The starting design was a 65-residue minibinder modelled against Hfq, a bacterial RNA-binding protein.

Target sequence: MSKGHSLQDPYLNTLRKERVPVSIYLVNGIKLQGQIESFDQFVILLKNTVSQMVYKHAISTVVPSRPVRLPSGDQPAEPGNA

Starting binder sequence: SNSLEFLALAPDGKNEFLYRVTAYGGLNFDLEFIPDSEMSDDEIAEGYRNIDRVKAVMRLYFAAQ

Folding the sequences together gives this model.
């Protein structure tokens, strides 16, 4: 399964590590705001006054409050050192 | 440059797409889909199909500035 799903993981991880305030827009039009505390394949844990679990299938977009440095999107996934 | 990269998710939550918005002031902006080198043709097509929905979100984002 797969490789395609993990390609945006570096983006979300950068937002989490840099504690970038984000706006998460849900498919029903609701906007949530906070910082990404953690995430996995299915959910994002968003922290503001409280922590809330937000299922990715309910999310339309994740918009950072400021530009972030994107990790190299073509990083090798292979251990190989070649 | 007044660009911001952000993530949009497909309705099933399985595919995730990166977009770049470039602001020109007020509600004027350009939106660009950024394909990943490992995406299939079907995934790339989905990223482009979502542009109008993502533009609608960006209009909300800039209106709330």

All structures and binding effects described here were inferred by computation, and none was measured.

The binder laid its first strand along a target strand, with backbone hydrogen bonds from its Leu7 to target Val62 and from its Leu9 to target Ser60. Binder Leu7, Glu16 and Leu18 leaned on the target helix that carries Gln8, Tyr11 and Leu12. The binder's own helix set Val57, Met58 and Tyr61 over a patch formed by target Tyr25, Thr61 and Val63.

## Variant 1: L60A

Leu60, in the binder's helix, only grazed target Tyr25. With alanine in its place, the variant ranked worse than the starting design, which remained the baseline. Ala60 made similarly faint contact, so the interface did not explain the loss. The larger side chain may have helped seat the helix within the binder.

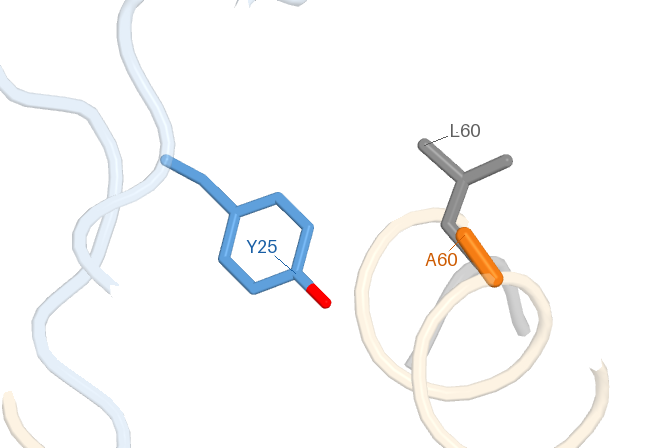
L60A beside target Tyr25, with the old side chain in gray, the new one in orange and the target in blue. Only one of the repeated predictions is pictured each time, with dashes for its possible hydrogen bonds; a bond that most other predictions lack is treated as absent in the text.

## Variant 2: E5L

This replacement put leucine at binder Glu5, a first-strand residue that rested against target Leu70 and made a backbone hydrogen bond to target Tyr11. The ranking hardly moved, and glutamate stayed. Leu5 preserved both interactions, suggesting that neither depended on the charge.

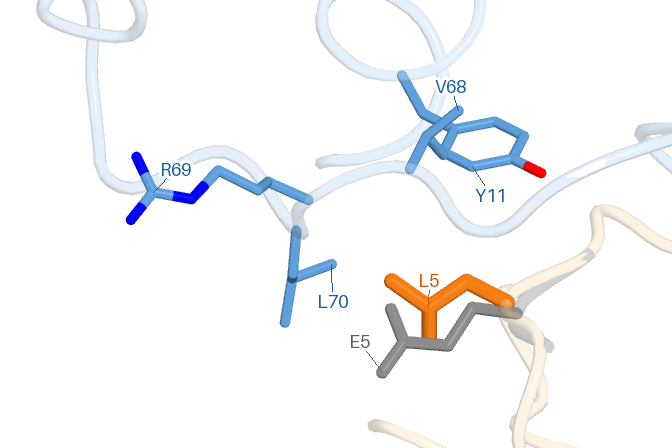
E5L with target Tyr11, Val68, Arg69 and Leu70.

## Variant 3: M39N

Met39, in a binder loop with no lasting target contact, became asparagine. The calculation had no real preference, so the baseline stood. Asn39 did not engage the target either, which probably made its greater polarity immaterial.

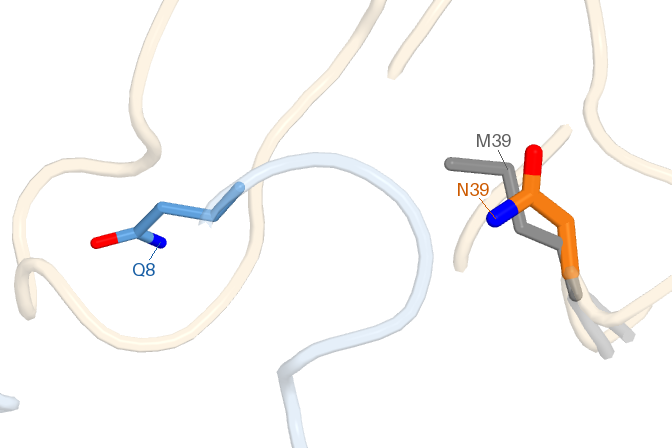
M39N shown with target Gln8.

## Variant 4: D12A

Alanine replaced Asp12, which lay late in the binder's first strand and had no regular partner on the target. This variant was predicted to bind far more tightly and became the baseline.

Ala12 made no stable contact itself, but the binder shifted. Its Phe6 gained target Pro64 and Pro67, its Leu4 left target Pro64 and Arg66, and the backbone hydrogen bond to target Tyr11 passed from binder Glu5 to Leu7. Binder Leu9 now paired with target Val62, as though the strand had slid along by two residues. Aspartate is a poor strand former, so removing it may have permitted this new register.

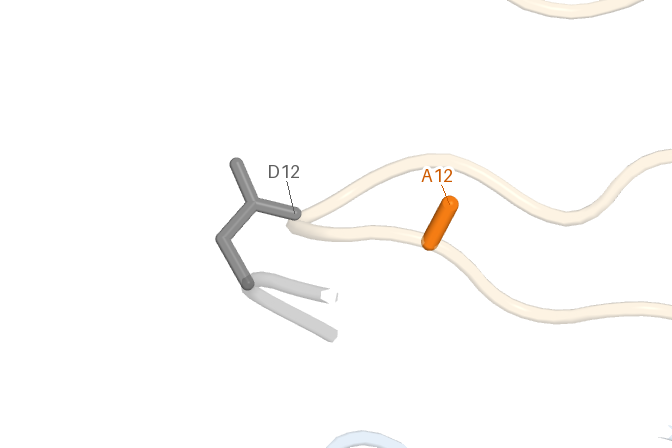
D12A with the old binder laid onto the new pose, and no target residue near enough to be drawn.

## Variant 5: K14V

Lys14 sat in the loop between the binder's first two strands, without a persistent target contact. Changing it to valine was strongly disfavored by the calculation, and the replacement was dropped. The binder could no longer be placed reliably on Hfq. A β-branched side chain may have suited this turn poorly, disturbing the strands on either side.

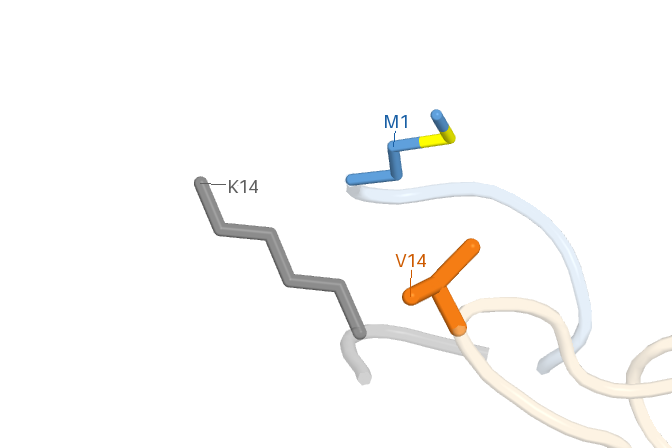
K14V laid onto the earlier design's pose, with target Met1.

## Variant 6: L18D

Aspartate was introduced at Leu18, which reached from the binder's second strand to target Leu7, Gln8 and Tyr11. The variant ranked far worse, so leucine was retained. No convincing binding arrangement emerged. Aspartate probably gave up the hydrophobic contact while putting a charge where it would have to shed water with little compensation.

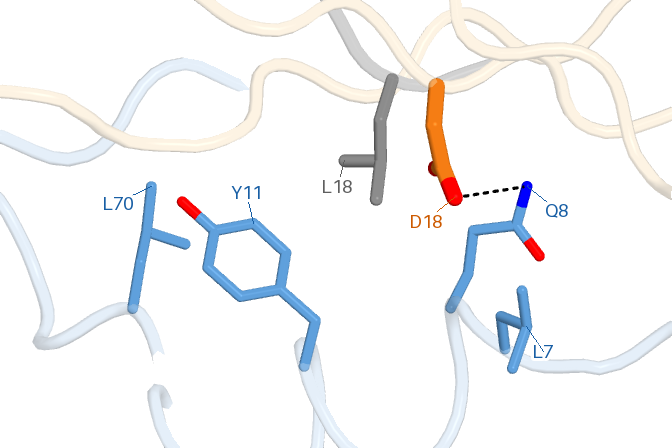
L18D with target Leu7, Gln8, Tyr11 and Leu70.

## Variant 7: N15I

Asn15, at the start of the binder's second strand, had no consistent contact with Hfq and was changed to isoleucine. Predicted binding was much weaker, and the baseline was kept. The model of the complex was too uncertain to show new contacts. Asparagine readily adopts turn conformations that isoleucine resists, so the cause may have lain in the binder's own hairpin.

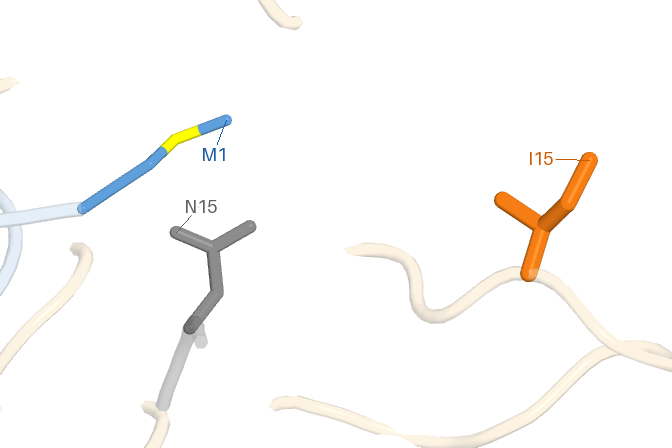
N15I superimposed on the earlier design's pose, with target Met1.

## Variant 8: E16T

Threonine took the place of Glu16 in the binder's second strand. The glutamate had lain against target Gln8, made a backbone hydrogen bond to it and formed a salt bridge with target Lys56, although it was also near the like charge of target Asp9. The calculation heavily disfavored this variant, which was set aside. It had no well-defined placement, and losing the salt bridge plausibly cost more than relief from the repulsion returned.

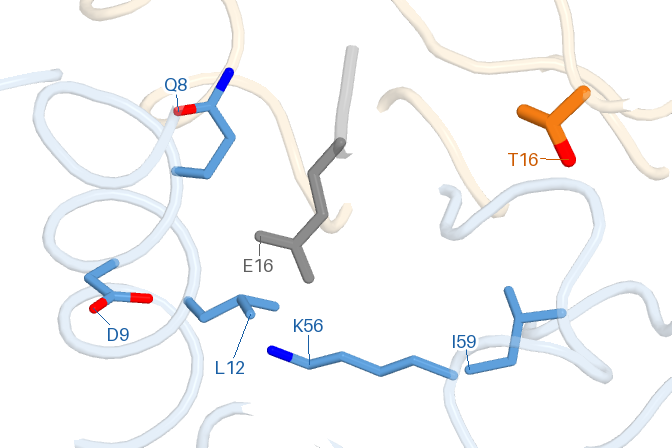
E16T with target Gln8, Asp9, Leu12, Lys56 and Ile59.

## Variant 9: E16M

The same binder glutamate, partner to target Gln8 and Lys56, was next exchanged for the long, uncharged methionine. This ranked far worse than the baseline, and Glu16 stayed. Again there was no trustworthy model of the complex. Since neither a short polar residue nor a long nonpolar one could substitute, the negative charge was probably what mattered.

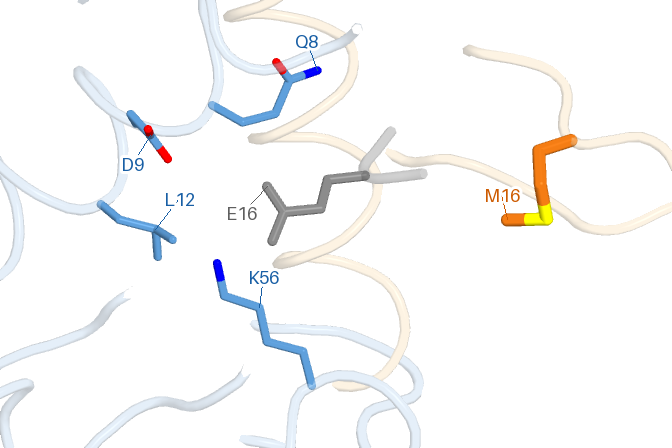
E16M with target Gln8, Asp9, Leu12 and Lys56.

## Variant 10: E43R

Glu43, in the binder's helix, just brushed target Lys3, and arginine reversed its charge. The variant was predicted to bind much more weakly and was not carried forward. Its position on the target became uncertain. So faint a contact hardly explained this, though repulsion from target Lys3 or disturbed charge pairing within the binder could have contributed.

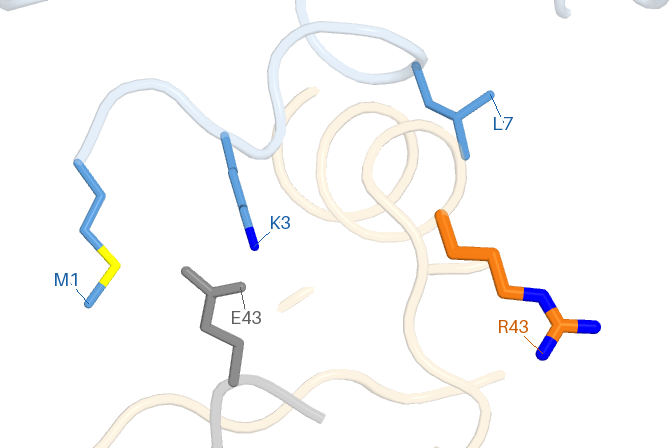
E43R with target Met1, Lys3 and Leu7.

## Variant 11: L9R

Arginine replaced first-strand Leu9, which nestled among target Gln8, Tyr11 and Val62 and paired with the backbone of Val62. The ranking fell steeply, leaving the baseline in place. The calculation settled on no dependable complex. A long, charged side chain probably could not fit this largely nonpolar site without disrupting the strand pairing.

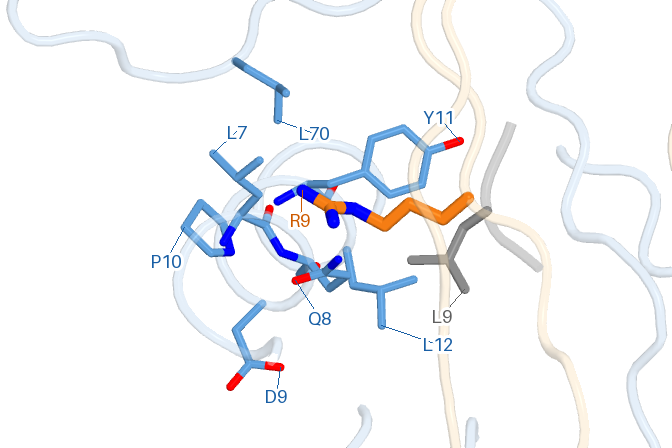
L9R with nearby target residues, including Gln8, Tyr11 and Leu12.

## Variant 12: K14S

Binder Lys14, the loop residue with no firm hold on the target, was changed this time to serine. The variant ranked about level with the baseline and was not adopted. Ser14 likewise found no regular partner. The lysine's charge therefore seemed dispensable, supporting the idea that valine's shape or hydrophobicity had been the problem in this turn.

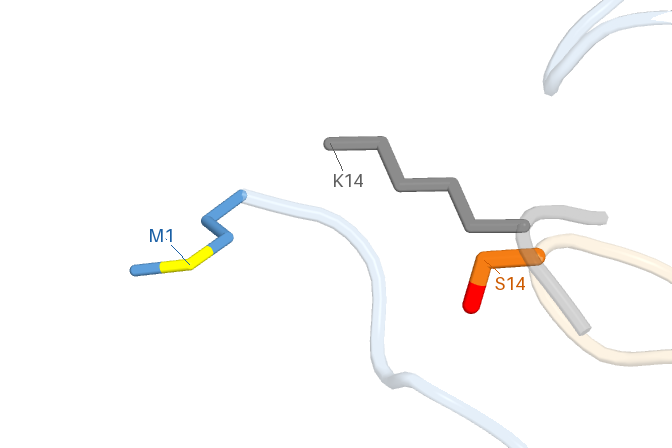
K14S shown with target Met1.

## Variant 13: R53T

Arg53 extended from the binder's helix to hydrogen-bond with both the side chain and backbone of target Ser60. Replacing it with threonine left predicted binding essentially unchanged, and arginine was kept. Thr53 lost those bonds and only skimmed the serine. They may have been worth little overall, as is common when water can satisfy the same groups.

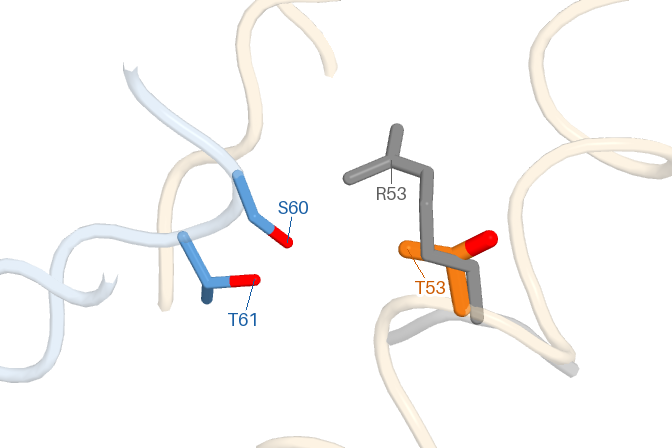
R53T with target Ser60 and Thr61.

## Variant 14: V54T

The next residue in the binder's helix, Val54, made glancing contact with target Thr61 and also became threonine, swapping a methyl for a hydroxyl. The calculation strongly disfavored the change, so valine remained. No reliable placement was found, which that marginal contact could scarcely explain. Valine may have been supporting the binder's hydrophobic core, where a hydroxyl would be costly.

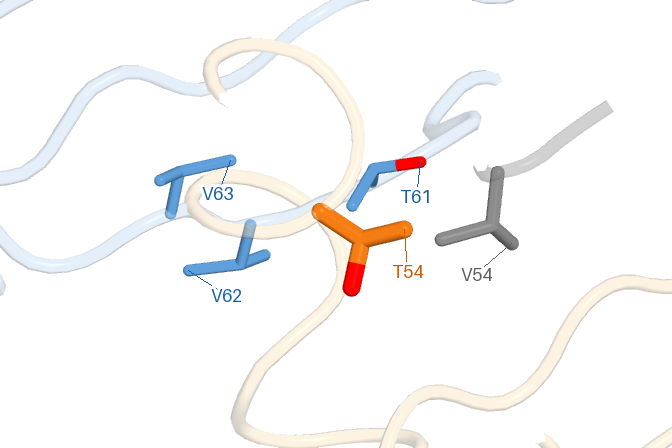
V54T laid onto the earlier design's pose, with target Thr61, Val62 and Val63.

## Variant 15: P11F

Phenylalanine replaced Pro11, which sat in the binder's first strand against target Lys56 and Ile59. The variant ranked better and became the baseline, with D12A still in place.

Phe11 kept those neighbors and added a backbone-to-backbone hydrogen bond with target Ser60. Binder Leu9 stopped packing against target Val62 but remained paired with its backbone. Proline lacks an amide hydrogen, so removing it probably let the strand pairing extend. Whether the aromatic ring also helped was unresolved, since no other residue was tried here.

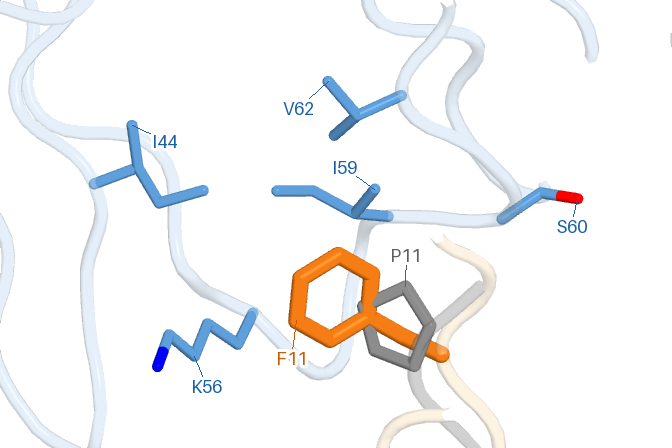
P11F with target Ile44, Lys56, Ile59, Ser60 and Val62.

## Variant 16: S37E

Ser37, in a binder loop lightly touching target Ser6, was changed to glutamate. The replacement was neither favored nor disfavored by the calculation, and the baseline held. Glu37 had no sustained target contact, and binder Asp36 lost its hydrogen bond to the backbone of target Ser6. That peripheral bond apparently contributed little.

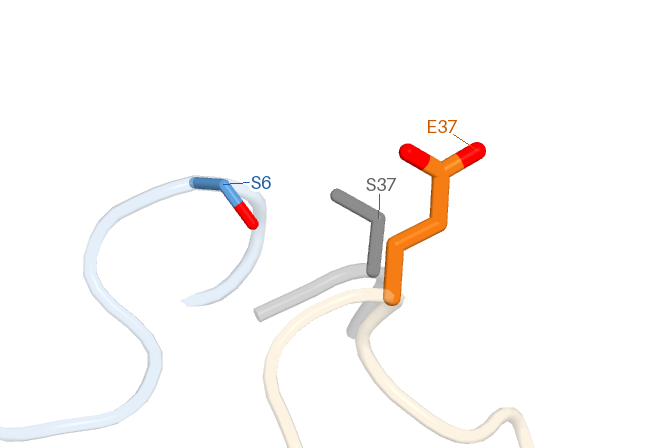
S37E shown with target Ser6.

## The resulting design and what Hfq favored

The best design carried D12A and P11F, and it was predicted to bind far more tightly than the starting design.

Final binder sequence: SNSLEFLALAFAGKNEFLYRVTAYGGLNFDLEFIPDSEMSDDEIAEGYRNIDRVKAVMRLYFAAQ

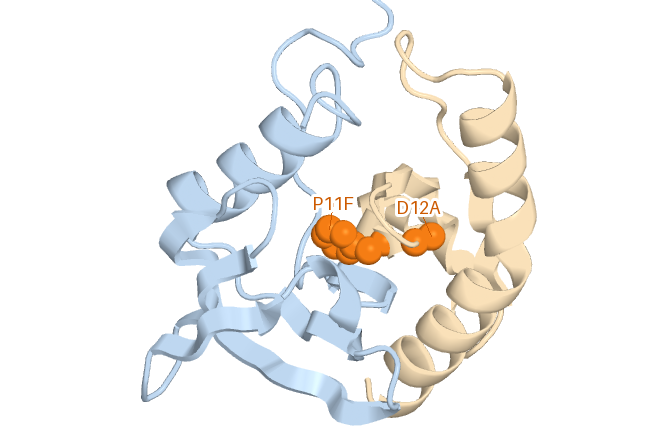
The whole final complex, with the target in pale blue, the binder in pale orange and side chains that differ from the start as orange spheres.

The predictions favored a binder strand able to pair with the backbones of target Ser60 and Val62. That meant leucine rather than arginine at binder position 9, a hydrophobic residue with a free backbone amide at 11, and alanine rather than aspartate at 12. On the second strand, they favored a nonpolar side chain at 18, against target Leu7 and Tyr11, and glutamate at 16, within reach of target Lys56. Binder Phe6, Leu7, Val57, Met58 and Tyr61 supplied further hydrophobic contact, though none was varied.

The calculation was largely indifferent to the replacements tried at binder positions 5, 37, 39 and 53, even where hydrogen bonds were lost. It disfavored charges at the nonpolar contacts, loss of the acid at 16 and charge reversal at 43. It also disfavored β-branched hydrophobic residues at 14 and 15, a hydroxyl at 54 and a shortened side chain at 60. These positions had little contact with Hfq, and probably mattered by holding the binder's strands and helix in the shape that the interface needed.